Researcher: I have two sequences to work from.
Target, the ribosome-associated translation inhibitor RaiA from Candidatus Woesearchaeota archaeon, possibly one domain of it: MAKEIPDQEIIQFIGLKELEPMEQETVQRLTTENYTKIKRDLKNITSLKVHVKTYKKEGEQKKFSLHVQAIYPGGTIESNRSHDFELPRAIHKAFNDIKEQIHHKLHTDTNREKAYE
Starting binder, a 64-residue minibinder: QSEKEKKRQIIYRFLMKLLAKGNYEKFLEVLEKLKGEDEELYDLGSAMFERVINNGIRFIFVDN

Co-folded model of the target and the binder:
């Protein structure tokens, strides 16, 4: 029998190579903290994909763009427009966007429950 | 120093690869050797491991 993958939830990071170790740790830490909160509301989440795009011009401050996907059996919730010169802020914006979309989804699902009465 | 910075990046990437493959025994072995040599890198590696273990999740790193 092949080794089972679905028993362990996955967080996939893309683009961390462009970051210093301390910045990579920041992405890992804040992502994991937000994943824990997201899981409380989207209990069937199976994985999270986090893509950090780093824009660096010679002699200028780096700018960060976040593309986050929360993956669950019903589909994917996606944030792809978050950016900031401060990495923690860019991460915060992306996960707030995800959380807002989850809350809207839960609101819609509540309406469907009423339709089954 | 540039040499020290290159070594730190190589070691951190090695830790990431070991964690992604689930080779926790080797990960912890490498991590223990950092204790007393590079405390910051030891702390970063320890935090990475704890997040995986404490949350029951797996990290995967792409293009790293």
């Amino acid at each position: 029998m092949a080794k089972e993958i679905p028993d362990q939830e996955i967080i996939q990071f893309i683009g961390l190579k462009e970051l210093e170790p301390m910045e990579q740790e920041t992405v890992q830490r804040l992502t994991t903290e937000n994943y824990t909160k997201i899981k409380r509301d989207l209990k069937n989440i199976t994985s999270l994909k986090v893509h950090v795009k780093t824009y660096k011009k010679e002699g200028e401050q780096k700018k960060f763009s976040l593309h986050v996907q929360a993956i669950y059996p019903g589909g994917t919730i996606e944030s792809n427009r978050s950016h900031d010169f401060e990495l923690p802020r860019a991460i915060h914006k992306a996960f707030n966007d995800i959380k807002e979309q989850i809350h809207h989804k839960l609101h819609t699902d509540t309406n469907r429950e009423k339709a089954y009465e | 120093q540039s040499e020290k910075e290159k070594k730190r990046q190589i070691i951190y990437r090695f830790l990431m690869k070991l964690l992604a493959k689930g080779n926790y025994e080797k990960f912890l072995e490498v991590l223990e050797k950092l204790k007393g040599e590079d405390e910051e890198l030891y702390d970063l590696g320890s935090a990475m491991f704890e997040r995986v273990i404490n949350n029951g999740i797996r990290f995967i790193f792409v293009d790293n």
Where do they meet?

Modeller: On two surfaces of the target. One is helical, running from the target's L16 to K39 and rich in polar and charged groups: Q24, E25, Q28, R29, T32, Y35. The other is the edge of a strand, E9 to F14. The binder lays helices 1 and 3 against the helical surface, using Y12, M16, L44, M48 and R51. Its last strand, I57 to F61, pairs with the target's strand through backbone H-bonds, while F59 and F61 reach the target's F13.

Researcher: What are the verdicts based on?

Modeller: Structures and effects are all computed, not measured: each variant is judged by how a structure prediction model scores its interface against the incumbent's. Whether any of these designs really binds is unknown.

Researcher: Start with A47S on helix 3. Real talk, is it bad news for binding?

Modeller: Yes, predicted binding suffers badly, and the incumbent stays. A47 only grazes the target's E25, and with S47 the model finds no placement it trusts. Such a small change next to such a light contact leaves the size of the drop unexplained.

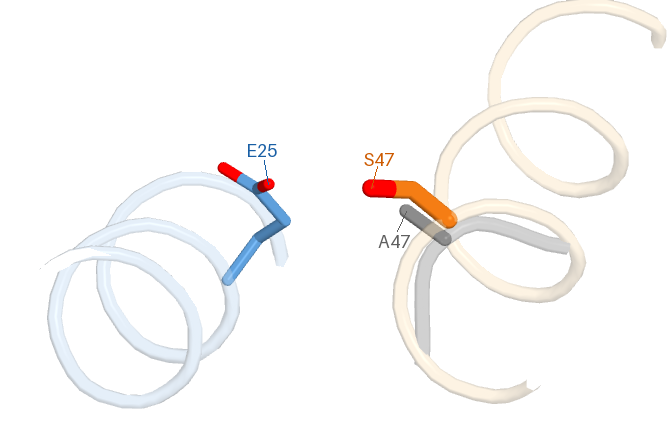
A47S laid onto the earlier design's pose, with the old side chain in gray, the new one in orange and the target's E25 in blue. Throughout, dashed lines are the polar contacts of just the one model drawn; only those that persist from model to model count as bonds in the text.

Researcher: Next, R13S + R51L. Is the pair expected to be affinity-enhancing or affinity-reducing?

Modeller: Expected to be neither, so the incumbent keeps both arginines. R13 makes only a light contact with the target's K17, and S13 makes none that lasts. R51 forms a salt bridge with the target's E25 but also sits near R29, a like charge. L51 gives up both and still packs against R29 and T32. Perhaps the lost attraction and the lost repulsion roughly cancel.

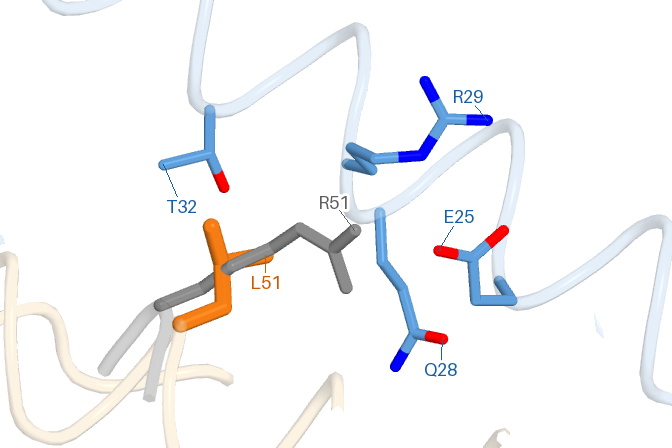
R51L beside the target's E25, Q28, R29 and T32.

Researcher: True or false: I57S + N64Q strengthens binding to the target.

Modeller: False; predicted binding gets much weaker, and the incumbent stands. I57, on the binder's strand, packs against the target's I11 and T32, while N64 just reaches K17. The variant has no reliable pose, so there are no new contacts to read. A likely factor is that serine is too small and polar to replace isoleucine beside I11, though the pair doesn't isolate it.

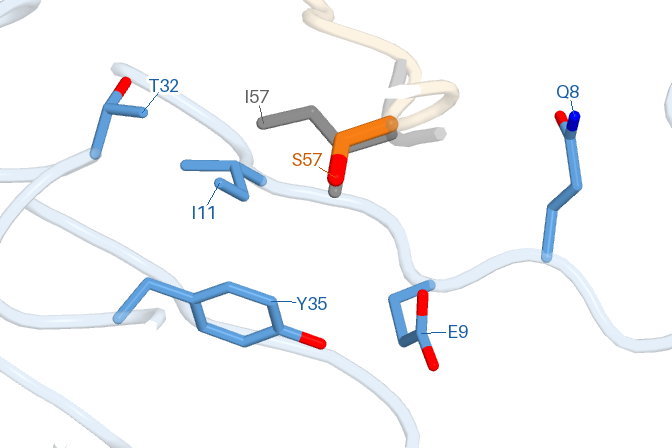
I57S near the target's Q8, E9, I11, T32 and Y35.

Researcher: A basic question: what does N55D, at the end of helix 3, do to affinity for the target?

Modeller: It reduces it sharply, by prediction, so N55 stays. N55 lightly touches the target's T32 and T36; D55 keeps only the T32 contact. Elsewhere, M16 loses Q24 and F59 loses Q28, while F61 gains Q28. Those shifts are modest, and they don't fully explain so large a drop.

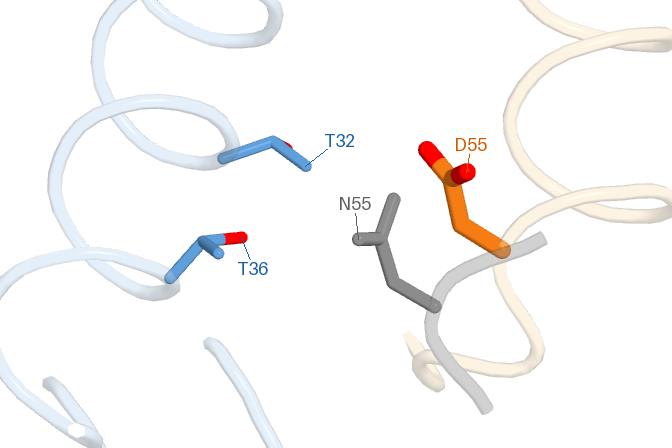
N55D beside the target's T32 and T36.

Researcher: E40Q + F61Y. Bad news for binding, or not?

Modeller: Bad news: predicted binding falls a long way, and the incumbent holds. On helix 3, E40 packs against the target's M22, and Q40 hardly does. On the strand, Y61 keeps F61's contacts with the target's F13 and L16 and adds an H-bond to Q28. By contacts alone that looks like a fair trade, so they don't account for the result.

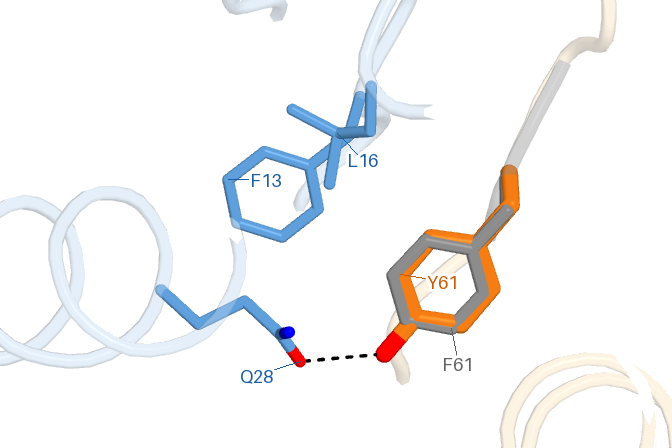
F61Y with the target's F13, L16 and Q28.

Researcher: M48L, on helix 3. Expected to enhance affinity or reduce it?

Modeller: Expected to reduce it, and by a lot, so M48 remains. The methionine packs against the target's Q28, and the leucine only grazes it. My inference is that leucine, the shorter side chain, can't cover Q28 as well.

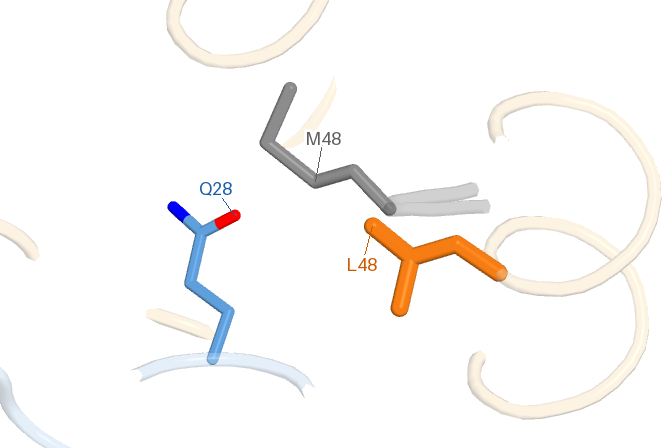
M48L beside the target's Q28.

Researcher: True or false: R51D + F59Y improves binding.

Modeller: False; binding is predicted to be far weaker, and the incumbent is unchanged. R51 has its salt bridge with the target's E25, and F59 packs against I11, F13 and Q28. The variant gives no dependable pose. D51 would put a negative charge where a positive one faced E25, which probably hurts, but the share due to F59Y can't be separated.

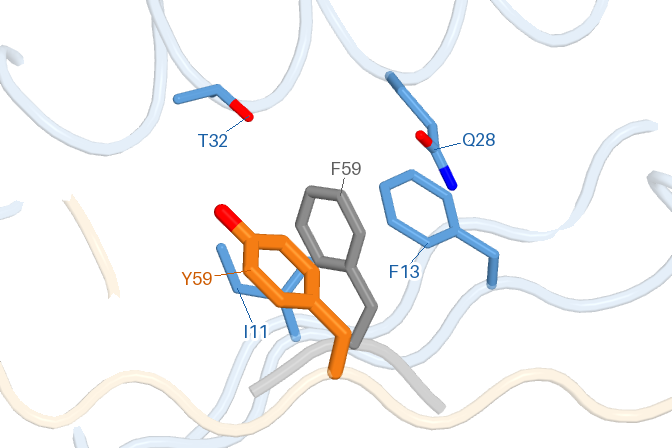
F59Y near the target's I11, F13, Q28 and T32.

Researcher: What does F61M alone do to affinity?

Modeller: Lowers it greatly, according to the model, so F61 stays. F61 packs against the target's F13 and L16. With M61 the model no longer settles on a pose. Losing the aromatic ring that faces F13 is a plausible reason, and here no second change clouds the reading.

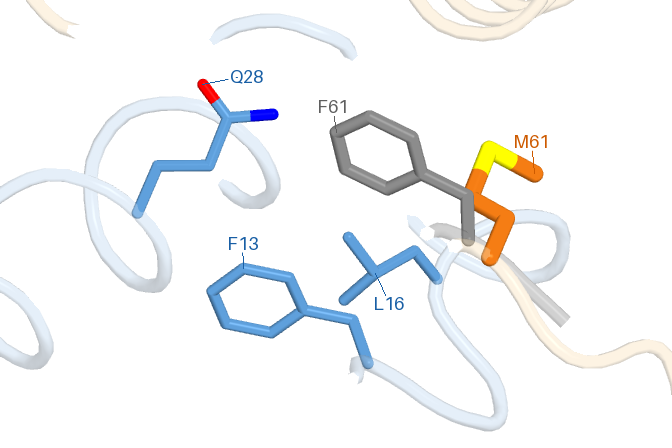
F61M with the target's F13, L16 and Q28.

Researcher: And F59I + F61L, both on the strand? Is that bad news?

Modeller: Yes, predicted binding drops heavily, and both phenylalanines are kept. I59 holds on to the target's F13 but loses I11 and Q28. L61 only brushes F13 and L16, and M16 loses Q24. Smaller, non-aromatic side chains seem to cover this patch less well, though the two changes can't be told apart.

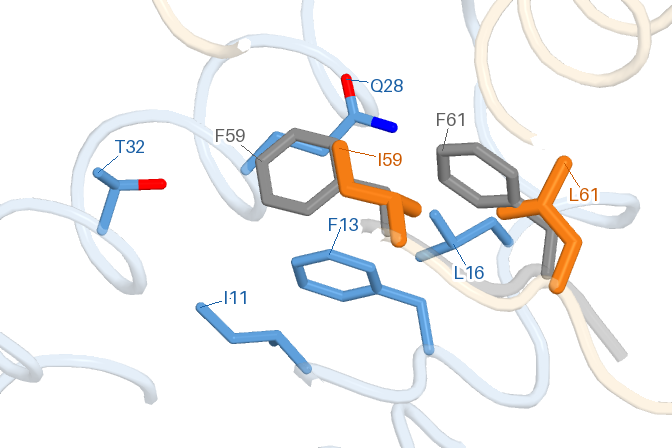
F59I and F61L near the target's I11, F13, L16, Q28 and T32.

Researcher: L44Q + D63T. Affinity-enhancing or affinity-reducing?

Modeller: Expected to be strongly reducing, so the incumbent stays. L44 packs against the target's P21, M22 and E25, whereas D63 barely meets K17. The variant has no trustworthy pose. Swapping a greasy side chain for a polar one beside P21 and M22 is the likelier cause, but that is inference from a pair.

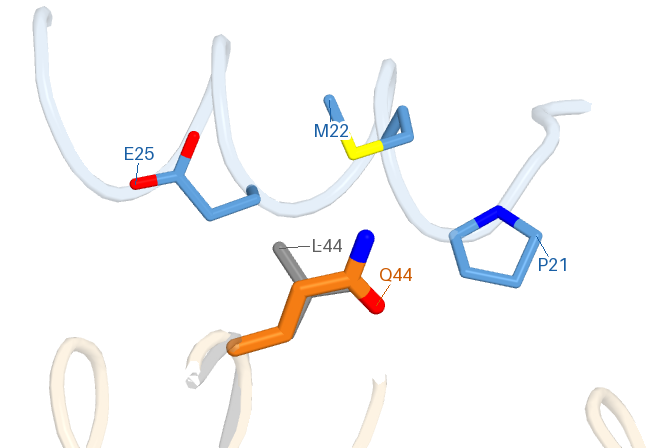
L44Q laid onto the earlier design's pose, with the target's P21, M22 and E25.

Researcher: True or false: Y12F + R51L strengthens binding.

Modeller: True, binding is predicted to improve, and this variant becomes the incumbent. Y12 H-bonds to the target's Q28 and packs against P21 and Q24; F12 packs against Q24, E25 and Q28. L51 now packs against T32 and Y35. The whole pose shifts: R8 gains a salt bridge with E25, M16 trades Q24 for Q28, and L44 gains Q28 but leaves P21 and M22. Greasier contact may outweigh the lost polar bonds, but neither change earns the credit alone.

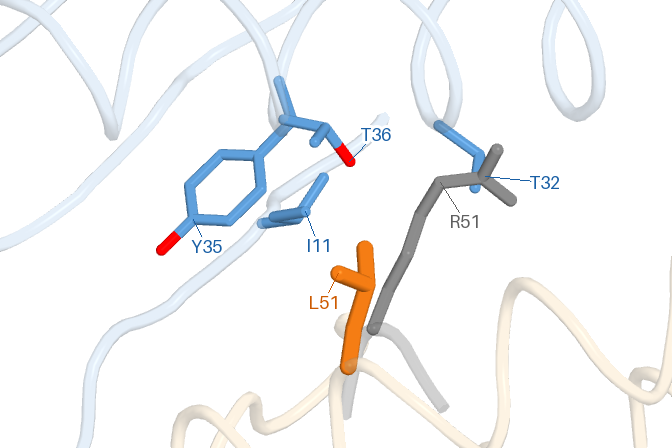
R51L, with the old binder laid onto the new pose, beside the target's I11, T32, Y35 and T36.

Researcher: From that new incumbent, what does R8H on helix 1 do to affinity?

Modeller: Raises it, by prediction, so H8 is carried forward. R8 has a salt bridge with the target's E25 but sits close to R29, a like charge. H8 swaps the salt bridge for an H-bond to E25 and packs against it too. Histidine usually carries less positive charge than arginine, which may ease the strain with R29.

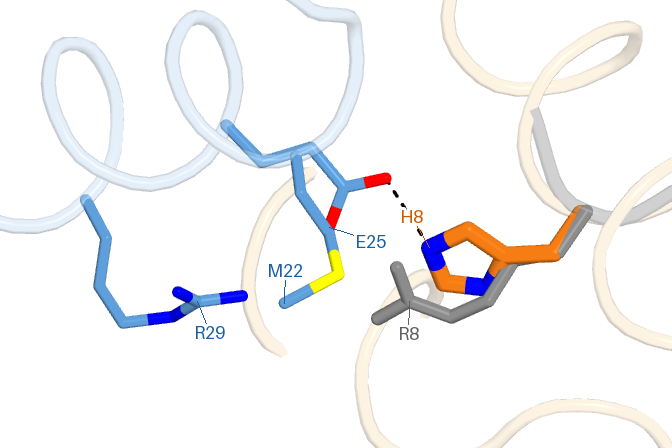
R8H with the target's M22, E25 and R29.

Researcher: F12T + V62Y. Is that one bad news?

Modeller: Yes, predicted binding falls steeply, and the incumbent stays. Y62 keeps all of V62's contacts: packing against the target's Q12 and I14, and the backbone H-bond with F13. T12 loses Q24 and only brushes E25 and Q28. The contacts point to position 12, where threonine is probably too small, but the pair doesn't prove it.

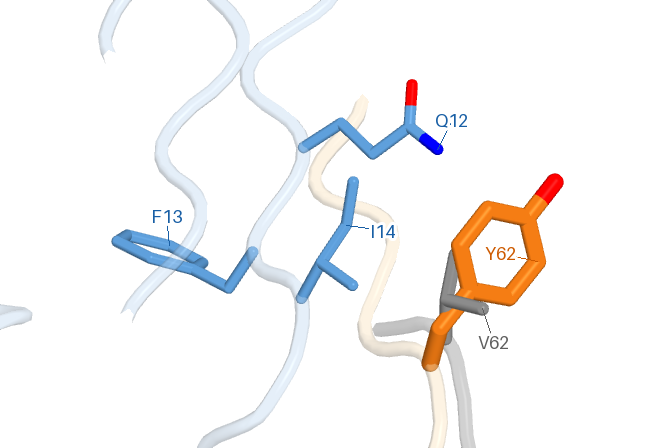
V62Y beside the target's Q12, F13 and I14.

Researcher: F12L + L44R. Which way is affinity expected to go?

Modeller: Down, and far, so F12 and L44 stay. In the incumbent, F12 packs against the target's Q24, E25 and Q28, and L44 against Q28 and R29. The variant yields no pose worth reading. R44 would bring a positive charge towards R29, a plausible problem, though F12L may contribute.

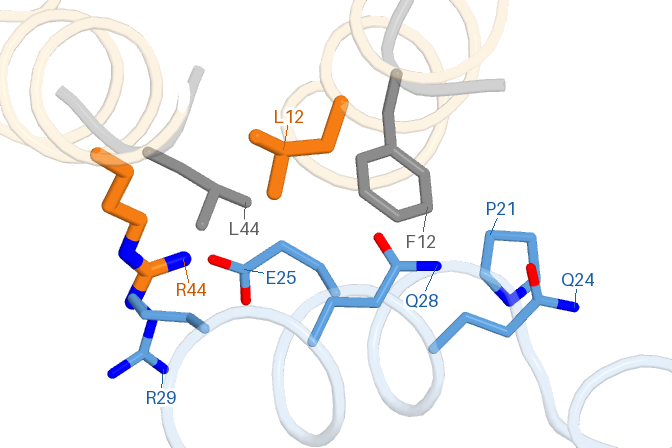
F12L and L44R near the target's P21, Q24, E25, Q28 and R29.

Researcher: True or false: H8R + N64T strengthens binding.

Modeller: False; predicted binding gets much weaker, and H8 stays. R8 regains its salt bridge with the target's E25, but also its closeness to R29. T64 loses N64's faint contact with K17. This fits the earlier gain from R8H, and repulsion from R29 remains a reasonable explanation, with some doubt over N64T's share.

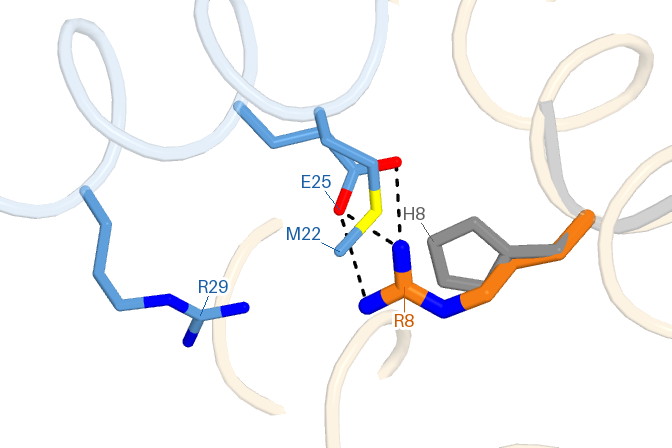
H8R with the target's M22, E25 and R29.

Researcher: What does L51A do to affinity?

Modeller: Cuts it severely in the model, so L51 stays. L51 packs against the target's T32 and Y35, and with A51 there is no confident placement. Alanine is probably too small to fill that space. This is a single change, so the effect belongs to position 51.

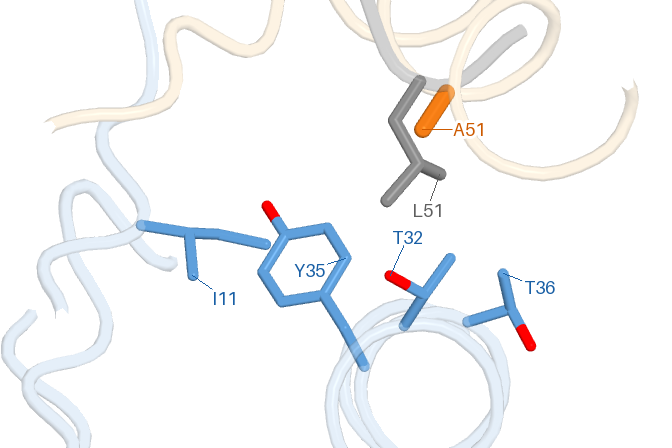
L51A beside the target's I11, T32, Y35 and T36.

Researcher: M16Q + G22Q. Bad news for binding?

Modeller: No, good news: binding is predicted to rise, and the variant becomes the incumbent. M16 packs against the target's Q28, while Q16 H-bonds to both Q24 and Q28. G22, in a loop, has no lasting contact; Q22 lightly touches Q8. A polar side chain seems to suit the two glutamines, but the gain belongs to the pair.

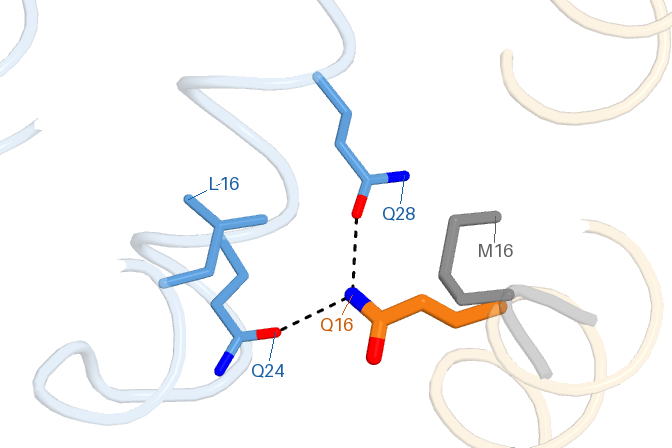
M16Q with the target's L16, Q24 and Q28.

Researcher: Q16K + N55A. Enhancing or reducing?

Modeller: Expected to be reducing, plainly though not drastically, so the incumbent stays. K16 keeps the H-bond to the target's Q24 but loses Q28. N55 packs against Y35, while A55 only grazes T32. The pose also shifts: F12 and L44 gain P21, and L44 gains M22, but H8 loses E25. Fewer polar bonds may be the cost, with the blame shared between the changes.

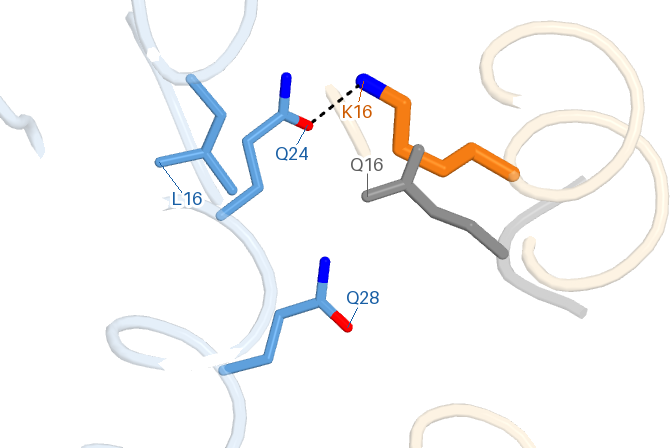
Q16K beside the target's L16, Q24 and Q28.

Researcher: Which design is the overall best?

Modeller: The one carrying R8H, Y12F, M16Q, G22Q and R51L, predicted to bind far better than the start.
Final binder: QSEKEKKHQIIFRFLQKLLAKQNYEKFLEVLEKLKGEDEELYDLGSAMFELVINNGIRFIFVDN

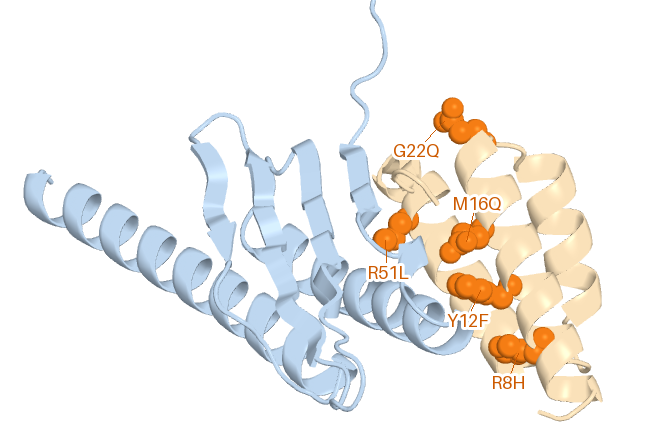
The whole final complex, with the target in pale blue, the binder in pale orange and the side chains that differ from the start as orange spheres.

Researcher: So what does this target want from a binder?

Modeller: The predictions favor a strand that pairs with the target's E9, I11 and F13 through its backbone, with phenylalanine at 61 facing F13 and L16. Methionine fails there alone; tyrosine and leucine fail in pairs. Phenylalanine at 59 and isoleucine at 57 also look worth keeping, on paired evidence only.

On the helices, position 51 wants a side chain with bulk: leucine serves well beside T32 and Y35, and alanine fails alone. Position 48 favors methionine over leucine. Positions 12 and 44 appear to want phenylalanine and leucine, though their replacements were all tested in pairs. Near E25 and R29, histidine at 8 is favored over arginine. Facing Q24 and Q28, glutamine at 16 looks better than methionine or lysine, again from pairs.

What to avoid is extra positive charge near R29, shrunken side chains at the packed positions, and casual changes at A47 or N55: A47S and N55D each cost a great deal alone, for reasons the contacts don't make clear.